Substitutions in an antibody Fv against a polyribonucleotide nucleotidyltransferase S1 domain

Target, the S1 motif domain of polyribonucleotide nucleotidyltransferase from Koribacter versatilis: GKTYLGTVTRLADFGAFVEILPGTDGLLHISEVAEHRIKDVKDELHEGDQVLVKVLAVDGNRIKLSRK

Starting Fv: VH: EVQLVQSGAEVKKPGSSVKVSCKASGGSFRYSAISWVRQAPGQGLEWMGGIITFLLTTNYAQKFQGRVTITADESTSTAYMELSSLRSEDTAVYYCARQPAEDEKQEYPSWGQGTLVTVSS VL: NFMLTQPHSVSESPGKTVTISCTRSSGSISGYSVYWYQQRPGSAPTTVIYRDTERASGVPDRFSGSIDSSSNSASLTISGLKTEDEADYYCQSYDRDKDIYVFGGGTKLTVL

Here is the predicted structure of the unmutated complex.
């Protein structure tokens, strides 16, 4: 449930990977990027962007993120 | 570049199950999504379901809900599709397809060679 | 849920231009990315067009993708047809609300 200022490291059609701590990344699914509908992740985010994200779930090293 | 190699053809009896493997090489398995698509003889492509490998989250087409299970093993870069309660209508070529992250050279899906599954009595 | 409708077959002579349509039954075609795949007999599909208009690596520029919001359709246009273009062509669209993919019924292209 905590919020982090993360850095976008990779983009994919299904979302963006965001490094929230050194060596730790999570997946920001495209459905969690904005309140409005997004056609393409690269319309909203770019590699290197700093984004404020909230941790929705953690399962081992599998971290689910949201910008909502 | 990215290669997807699927397990070999199978012949199954009605009521049984089949598990098809899809091994990826030449790209990042962790940061990809794997879809499973089938094609009955003389028919079109039909999406069955997929998995986002980073989260191991799955989605299935409603038609296959309850009969299909998609899994992934990051240590071997292999995705699996298991279809249960097989019927003759399940005779088809089963394909895996991989959607990469955009920082790879290839920003569009790669396809496996296909696995023929024949269901006959 | 929605459907993607393609013509069952199209044919045209070498050197000419063909357009294969892909009409979405509900929801806007322009709200979701459209992919186009080519499948030759006995082979796995290969990607031709991704994200509506982008050509996959190695695909000649005579292949183009487009979106027509007024008819709620996507199109694959192949100019300067060659006999090697003879194949089945499928459109695909994604429903991000449900995380599902939908394929069109496929179009057999014959080059006479």
């Amino acid at each position: 449930g905590k919020t982090y200022l993360g850095t976008v490291t990779r983009l994919a059609d299904f979302g963006a990977f965001v490094e929230i701590l050194p060596g730790t990344d999570g997946l920001l699914h495209i459905s969690e990027v904005a309140e409005h509908r997004i056609k393409d992740v690269k319309d909203e985010l770019h590699e290197g962007d700093q984004v404020l994200v909230k941790v929705l779930a953690v399962d081992g090293n599998r971290i689910k993120l949201s910008r909502k | 570049e990215v290669q997807l190699v699927q397990s070999g053809a199978e012949v199954k009896k009605p009521g049984s199950s089949v598990k098809v493997s899809c091994k990826a090489s030449g790209g990042s398995f962790r940061y990809s999504a794997i879809s499973w698509v089938r094609q009955a003889p003389g028919q079109g492509l039909e999406w069955m379901g997929g998995i986002i490998t980073f989260l191991l989250t799955t989605n299935y087409a409603q038609k296959f809900q309850g009969r299909v299970t998609i899994t992934a093993d990051e240590s071997t870069s292999t995705a699996y599709m298991e279809l249960s309660s097989l019927r003759s209508e399940d005779t088809a070529v089963y394909y895996c397809a991989r959607q990469p992250a955009e920082d790879e050279k290839q920003e569009y899906p790669s396809w496996g060679q296909g696995t023929l599954v024949t269901v006959s009595s | 849920n929605f459907m993607l409708t393609q013509p069952h077959s199209v044919s045209e002579s070498p050197g000419k231009t063909v357009t294969i349509s892909c009409t979405r039954s509900s929801g806007s075609i322009s709200g979701y990315s459209v992919y186009w795949y080519q499948q030759r007999p006995g082979s796995a599909p290969t990607t031709v067009i991704y994200r509506d208009t982008e050509r996959a690596s190695g695909v000649p520029d005579r292949f183009s993708g487009s979106i027509d919001s007024s008819s709620n359709s996507a199109s694959l246009t192949i100019s300067g047809l060659k006999t090697e273009d003879e194949a089945d062509y499928y459109c695909q669209s994604y429903d991000r609300d449900k995380d599902i993919y939908v394929f069109g019924g496929g179009t057999k292209l014959t080059v006479l």

The site has a strand face, where Phe17 and Leu27 lie among Arg10, Asp25, Arg62 and Lys64, and a set of loops carrying Asp13, Phe14, Arg37, Lys39 and Asp40. The heavy chain covers the strands and Phe14, while the light chain mainly meets the charged loops. Structures and outcomes alike come from calculation, with nothing measured at the bench.

Antibody residues are marked heavy or light, and unmarked residues belong to the target. Numbering is sequential along each chain. Each mutant is compared with its parent, the best design so far, which stays in place unless a mutant improves on it.

1. Heavy F54E with light D99H. Heavy Phe54, in CDR-H2, lies against Phe17, Asp25, Gly26 and Leu27, and its backbone hydrogen-bonds to Arg62. Light Asp99, in CDR-L3, hydrogen-bonds to His29. Predicted affinity falls sharply, and no reliable pose emerges. A carboxylate on a largely nonpolar patch beside Asp25 is a plausible cause, though the two substitutions are not separated.

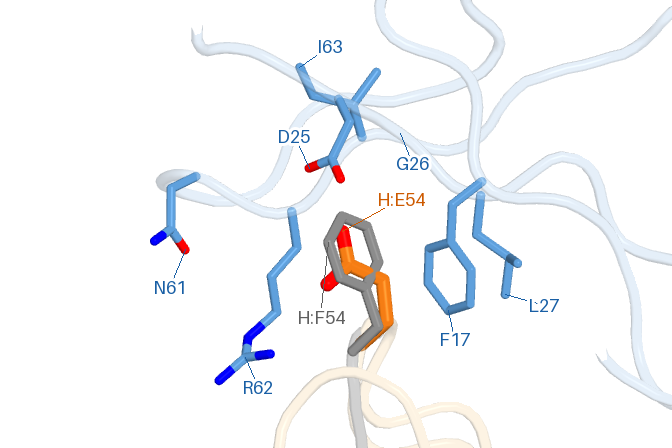
Heavy F54E, with the old side chain gray, the new one orange, and target residues including Phe17, Asp25 and Leu27 blue. Only one of the repeated predictions is pictured each time, with dashes for its possible hydrogen bonds; the text follows the consensus of the predictions, so the two can differ.

2. Heavy I52W with light R51W. Heavy Ile52, in CDR-H2, rests on Phe14. Light Arg51, in CDR-L2, forms salt bridges with Asp13 and Asp40, near the like charge of Lys42. The calculation strongly disfavors the pair and cannot place the Fv with confidence. Crowding at Phe14 or the loss of the salt bridges could contribute.

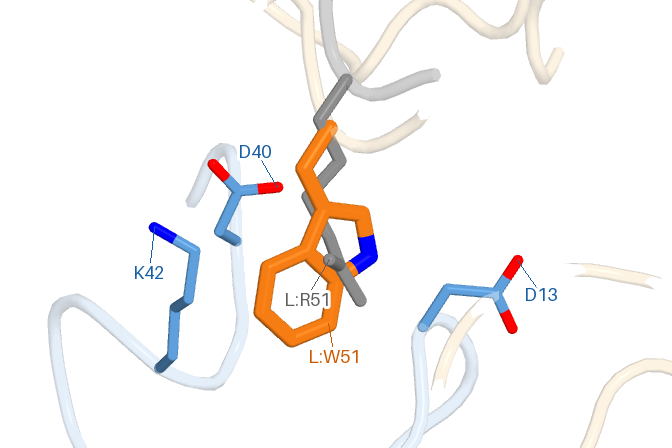
Light R51W with target Asp13, Asp40 and Lys42.

3. Heavy R30Y with heavy L55F. Heavy Arg30, in CDR-H1, pairs with Asp25, and heavy Leu55, in CDR-H2, sits against Leu27, Arg62 and Lys64. Predicted binding is weaker. The pose is too uncertain to show whether the missing charge or the added bulk matters more.

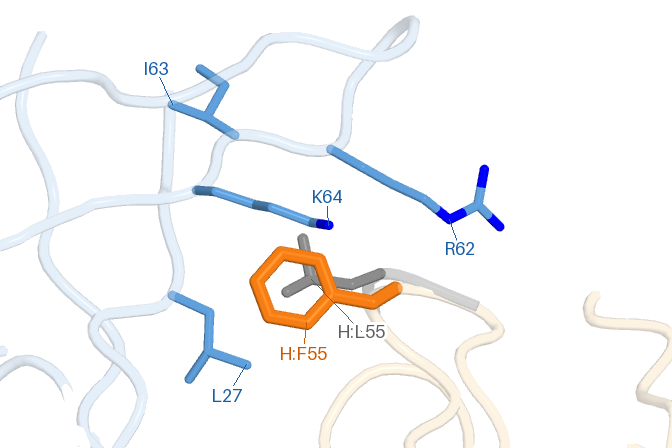
Heavy L55F with target Leu27, Arg62, Ile63 and Lys64.

4. Heavy L55G removes the side chain that meets Leu27, Arg62 and Lys64. Predicted binding is reduced. Glycine only grazes Arg62, and new contacts from heavy Phe54 to Arg62 and heavy Glu102 to Lys42 do not compensate. Leucine probably provides useful cover for Leu27 and the aliphatic stems of the two basic residues.

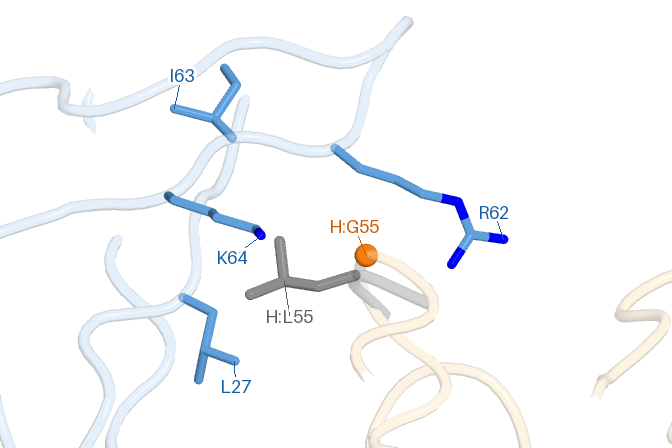
Heavy L55G with target Leu27, Arg62, Ile63 and Lys64.

5. Heavy D103S with light D52N. Both aspartates make salt bridges, heavy Asp103 in CDR-H3 with Arg10 and light Asp52 in CDR-L2 with Lys39. Predicted binding is essentially unchanged. The serine hydrogen-bonds to Arg10, while the asparagine finds no lasting partner. Elsewhere, heavy Glu102 gains a salt bridge to Lys42, light Tyr101 replaces heavy Gln99 at Asp13, and light Ser30 releases Lys39. The gains and losses may roughly cancel.

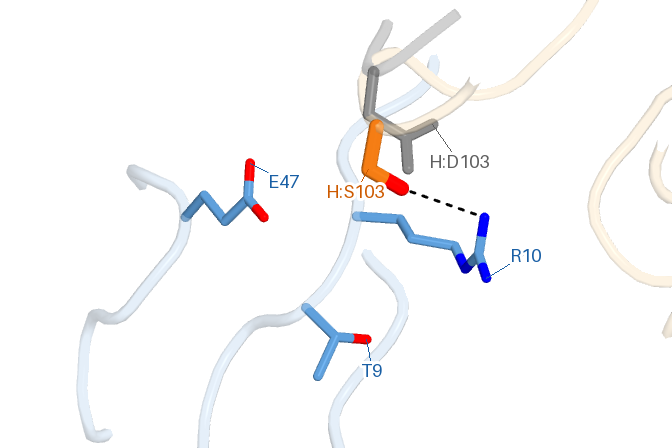
Heavy D103S with target Thr9, Arg10 and Glu47.

6. Heavy E102L. This CDR-H3 glutamate touches Leu11 and shares a backbone-to-backbone hydrogen bond with it, with its charge close to Asp13. Predicted affinity rises, and the mutant becomes the parent. Leucine keeps both Leu11 interactions and adds packing against Ala12 and Lys42. The gain likely comes from exchanging charge repulsion for nonpolar contact.

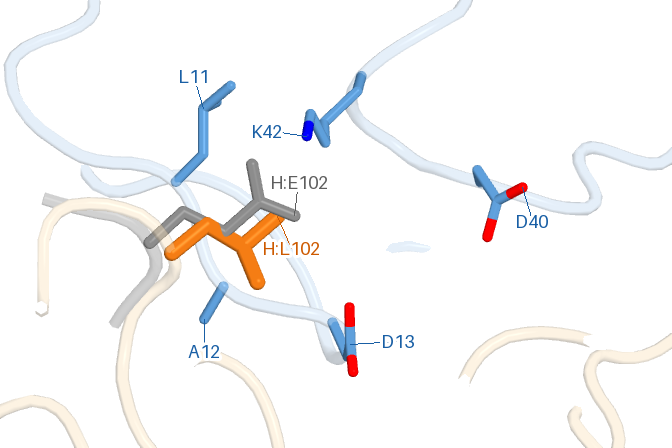
Heavy E102L with target Leu11, Ala12, Asp13 and Lys42.

7. Heavy L56E with light Y32S. Heavy Leu56, in CDR-H2, leans on Arg62, and light Tyr32, in CDR-L1, on Arg37. The pair is predicted to be harmful. Glutamate forms a salt bridge with Arg62, but the backbones of heavy Thr53 and heavy Phe54 lose their hydrogen bonds to it. The serine leaves Arg37 and only brushes Lys39, and light Arg96 loses Ile30. The new ion pair apparently cannot repay these losses.

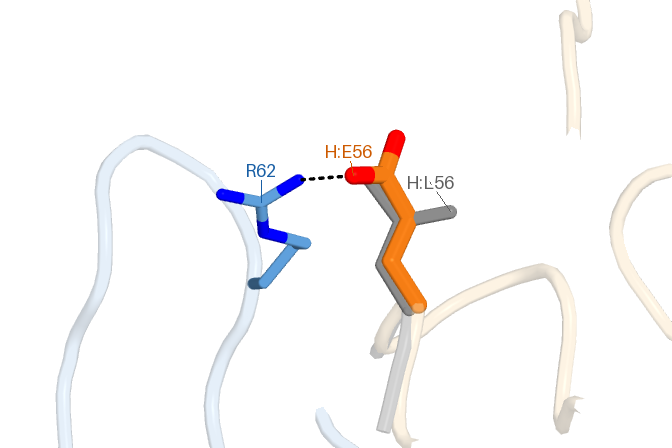
Heavy L56E with target Arg62.

8. Light Y32W enlarges the ring that lies against Arg37. The substitution is predicted to be harmless but brings no clear gain, so the parent stays. Tryptophan also rests on Arg37, and light Arg51 picks up a salt bridge to Asp40. Either aromatic ring seems adequate here.

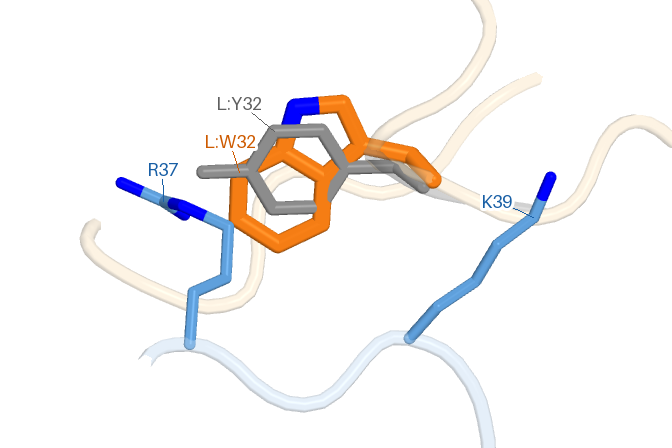
Light Y32W with target Arg37 and Lys39.

9. Heavy F54V puts a small branched side chain in place of the ring spanning Phe17, Asp25, Gly26 and Leu27. Predicted affinity falls. Valine reaches only Phe17, and the backbone hydrogen bond to Arg62 disappears. Hydrophobicity alone seems insufficient without the reach of the ring.

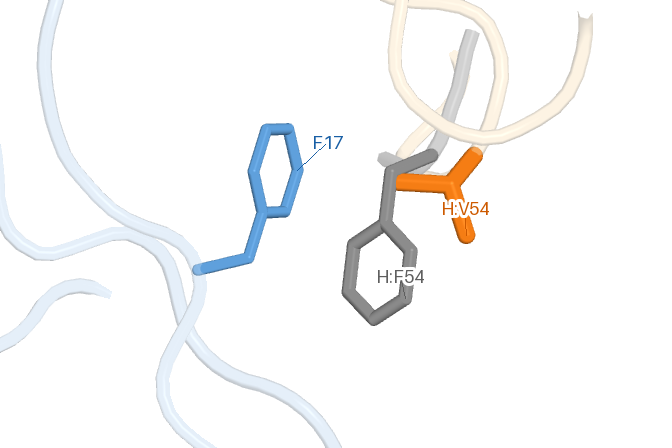
Heavy F54V with target Phe17, the old binder superimposed on the new pose.

10. Heavy L102P. The leucine contacts Leu11, Ala12 and Lys42 and bonds to the Leu11 backbone. The calculation disfavors this mutant. Proline touches Arg10, Leu11, Ala12 and Phe17, but the backbone bond is gone and heavy Gln99 loses Asp13. Proline has no amide hydrogen and restricts the loop, which probably spoils the backbone pairing.

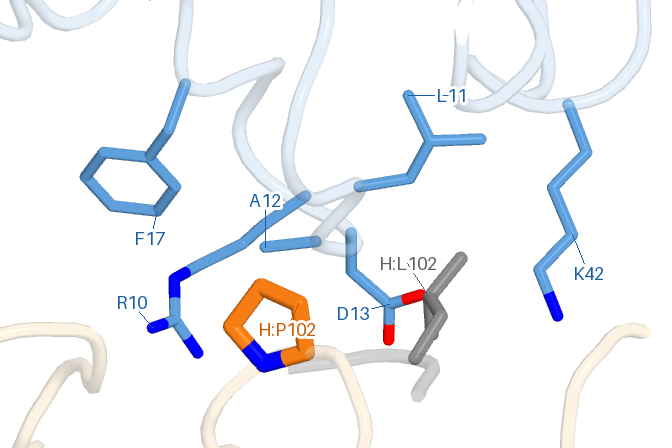
Heavy L102P with target Arg10, Leu11, Ala12 and Phe17.

11. Heavy L55F, now alone, replaces the leucine on Leu27, Arg62 and Lys64. Predicted binding is weaker. Phenylalanine keeps those neighbors and adds Ile63, so the contacts do not explain the loss. A flat ring may simply fit less well than leucine.

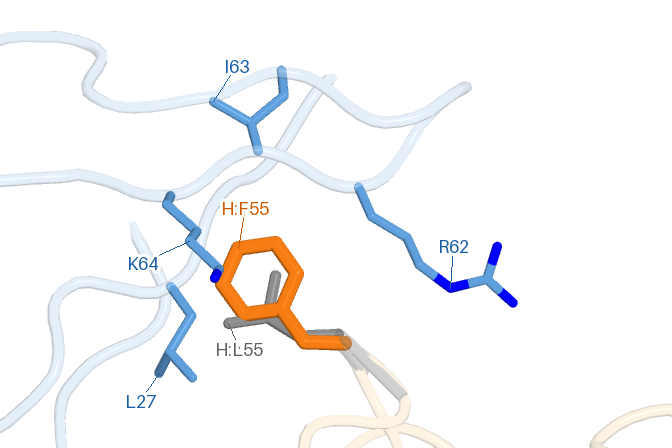
Heavy L55F beside target Leu27, Arg62, Ile63 and Lys64.

12. Heavy L102F with light S33F. Heavy Leu102 lies on Leu11, Ala12 and Lys42, while light Ser33, in CDR-L1, scarcely reaches Lys39 and Asp40. Predicted binding is improved, and both substitutions pass into the parent. Heavy Phe102 keeps the backbone bond and extends its packing to Asp13, and light Phe33 covers Lys39 and Asp40. Light Arg51 also gains contacts with Asp40 and Lys42. Both rings plausibly fill open space, but neither can be credited alone.

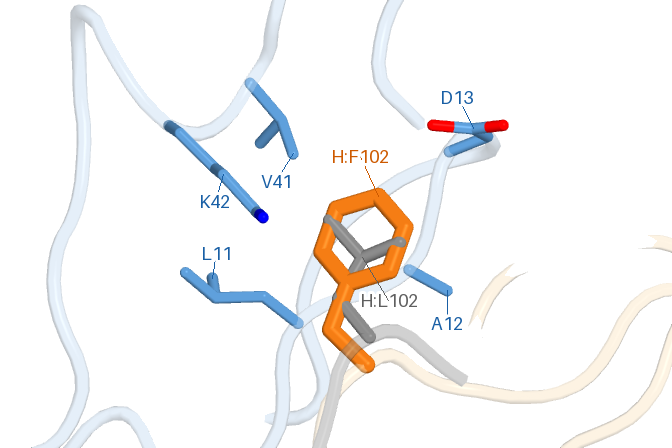
Heavy L102F with target Leu11, Ala12, Asp13, Val41 and Lys42.

13. Light S30G. This CDR-L1 serine hydrogen-bonds to Lys39 through its backbone. Predicted affinity holds about level, and the parent is retained. Glycine makes the same bond, although light Tyr32 loses its hydrogen bond to Arg37. The serine side chain appears dispensable.

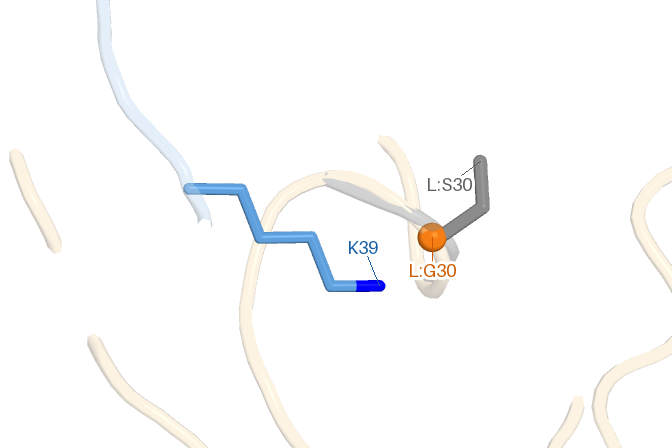
Light S30G with target Lys39.

14. Heavy L55W with light Y32E. Heavy Leu55 meets Leu27, Arg62 and Lys64, and light Tyr32 both touches and hydrogen-bonds to Arg37. Predicted binding is reduced. Tryptophan trades Leu27 for Ile63, and glutamate replaces the ring's contacts with a salt bridge to Arg37. The result fits a preference for leucine at heavy 55, though losing the light-chain ring may also cost something.

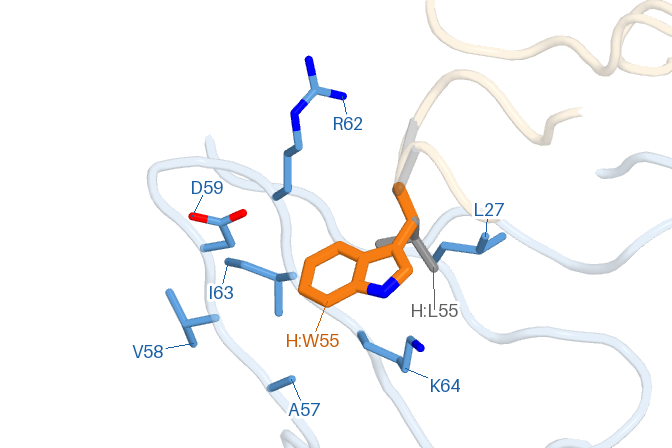
Heavy L55W with target Leu27, Arg62, Ile63 and Lys64.

15. Heavy F102Y with light R51W. Heavy Phe102 covers Leu11, Ala12, Asp13 and Lys42, and light Arg51 bridges Asp13 and Asp40 beside Lys42. The calculation has no clear preference, so neither substitution is kept. Tyrosine retains the backbone bond, reaches Val41 and hydrogen-bonds to Asp13. Tryptophan also bonds to Asp13 and rests on Lys42, which loses its salt bridge to heavy Glu107. The new hydrogen bonds may offset the lost ion pairs. Tolerance of light R51W here casts suspicion on heavy I52W in mutant 2, though the backgrounds differ.

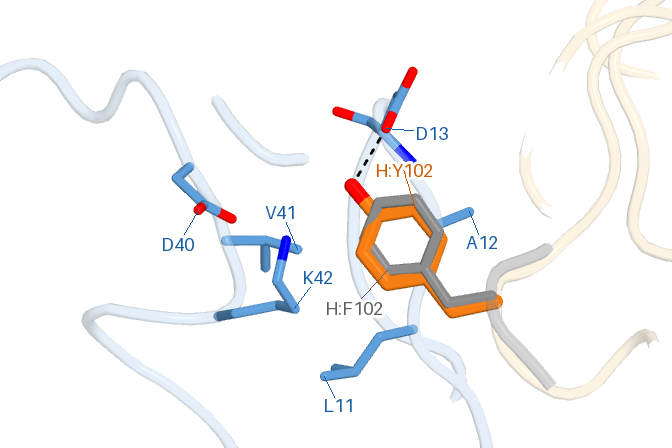
Heavy F102Y with target Leu11, Asp13, Val41 and Lys42.

16. Light R96N. This CDR-L3 arginine lies against Ile30 and Lys39 and hydrogen-bonds to the backbone of Ile38 and Lys39. Predicted binding is stronger, and the mutant becomes the parent. Asparagine still touches Ile30 and bonds to Arg37 and the backbone of Asp13 and Lys39. Light Tyr32 loses its hydrogen bond to Arg37, but the light Gly31 backbone gains one, light Asp95 forms a salt bridge there, and light Tyr94 meets Asp13. A shorter, neutral residue probably lets the loops settle around this basic stretch.

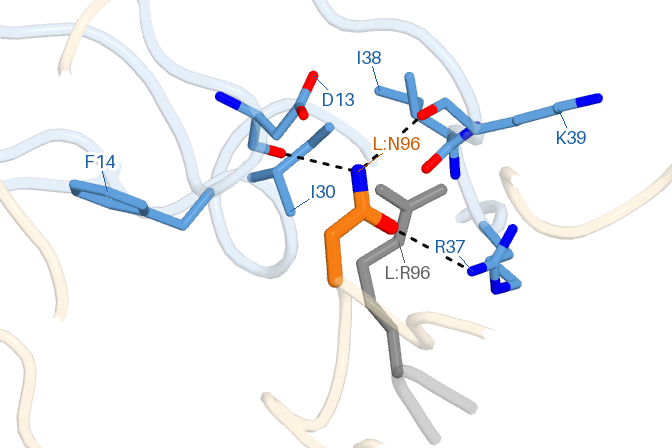
Light R96N with target Asp13, Ile30, Arg37 and Lys39, the old binder superimposed on the new pose.

The best design is mutant 16, which carries heavy E102F, light S33F and light R96N. Its predicted binding is far stronger than that of the starting Fv, and its interface is modelled with confidence.

Final Fv: VH: EVQLVQSGAEVKKPGSSVKVSCKASGGSFRYSAISWVRQAPGQGLEWMGGIITFLLTTNYAQKFQGRVTITADESTSTAYMELSSLRSEDTAVYYCARQPAFDEKQEYPSWGQGTLVTVSS VL: NFMLTQPHSVSESPGKTVTISCTRSSGSISGYFVYWYQQRPGSAPTTVIYRDTERASGVPDRFSGSIDSSSNSASLTISGLKTEDEADYYCQSYDNDKDIYVFGGGTKLTVL

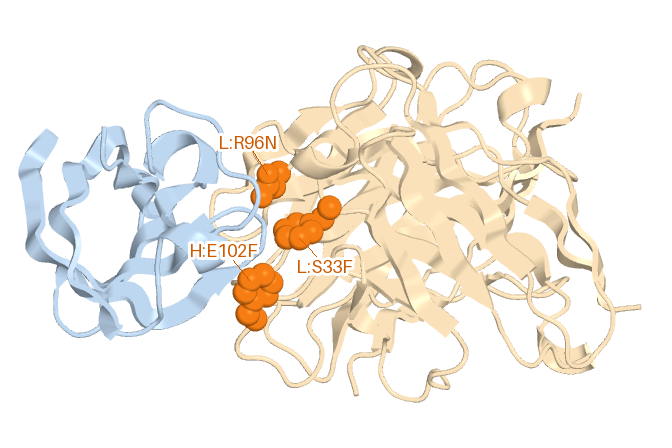
The final complex, with the target pale blue, the binder pale orange, and side chains that differ from the start as orange spheres.

On the strand face, the predictions favor phenylalanine at heavy 54, spanning Phe17 to Leu27, and leucine at heavy 55, where both smaller and larger replacements fare worse. They favor keeping heavy Ile52 on Phe14 and heavy Arg30 and heavy Leu56 at Asp25 and Arg62, although these are changed only in pairs. At heavy 102 they favor a large uncharged residue that preserves the backbone bond to Leu11, over either glutamate or proline.

On the charged loops, the predictions favor an aromatic ring at light 32 against Arg37 and asparagine over arginine at light 96. Phenylalanine at light 33 is favored together with heavy Phe102. Trading packing for charge is best avoided, since every mutant that puts glutamate in place of a ring or a leucine is disfavored, even when a salt bridge forms, though each also carries a second substitution.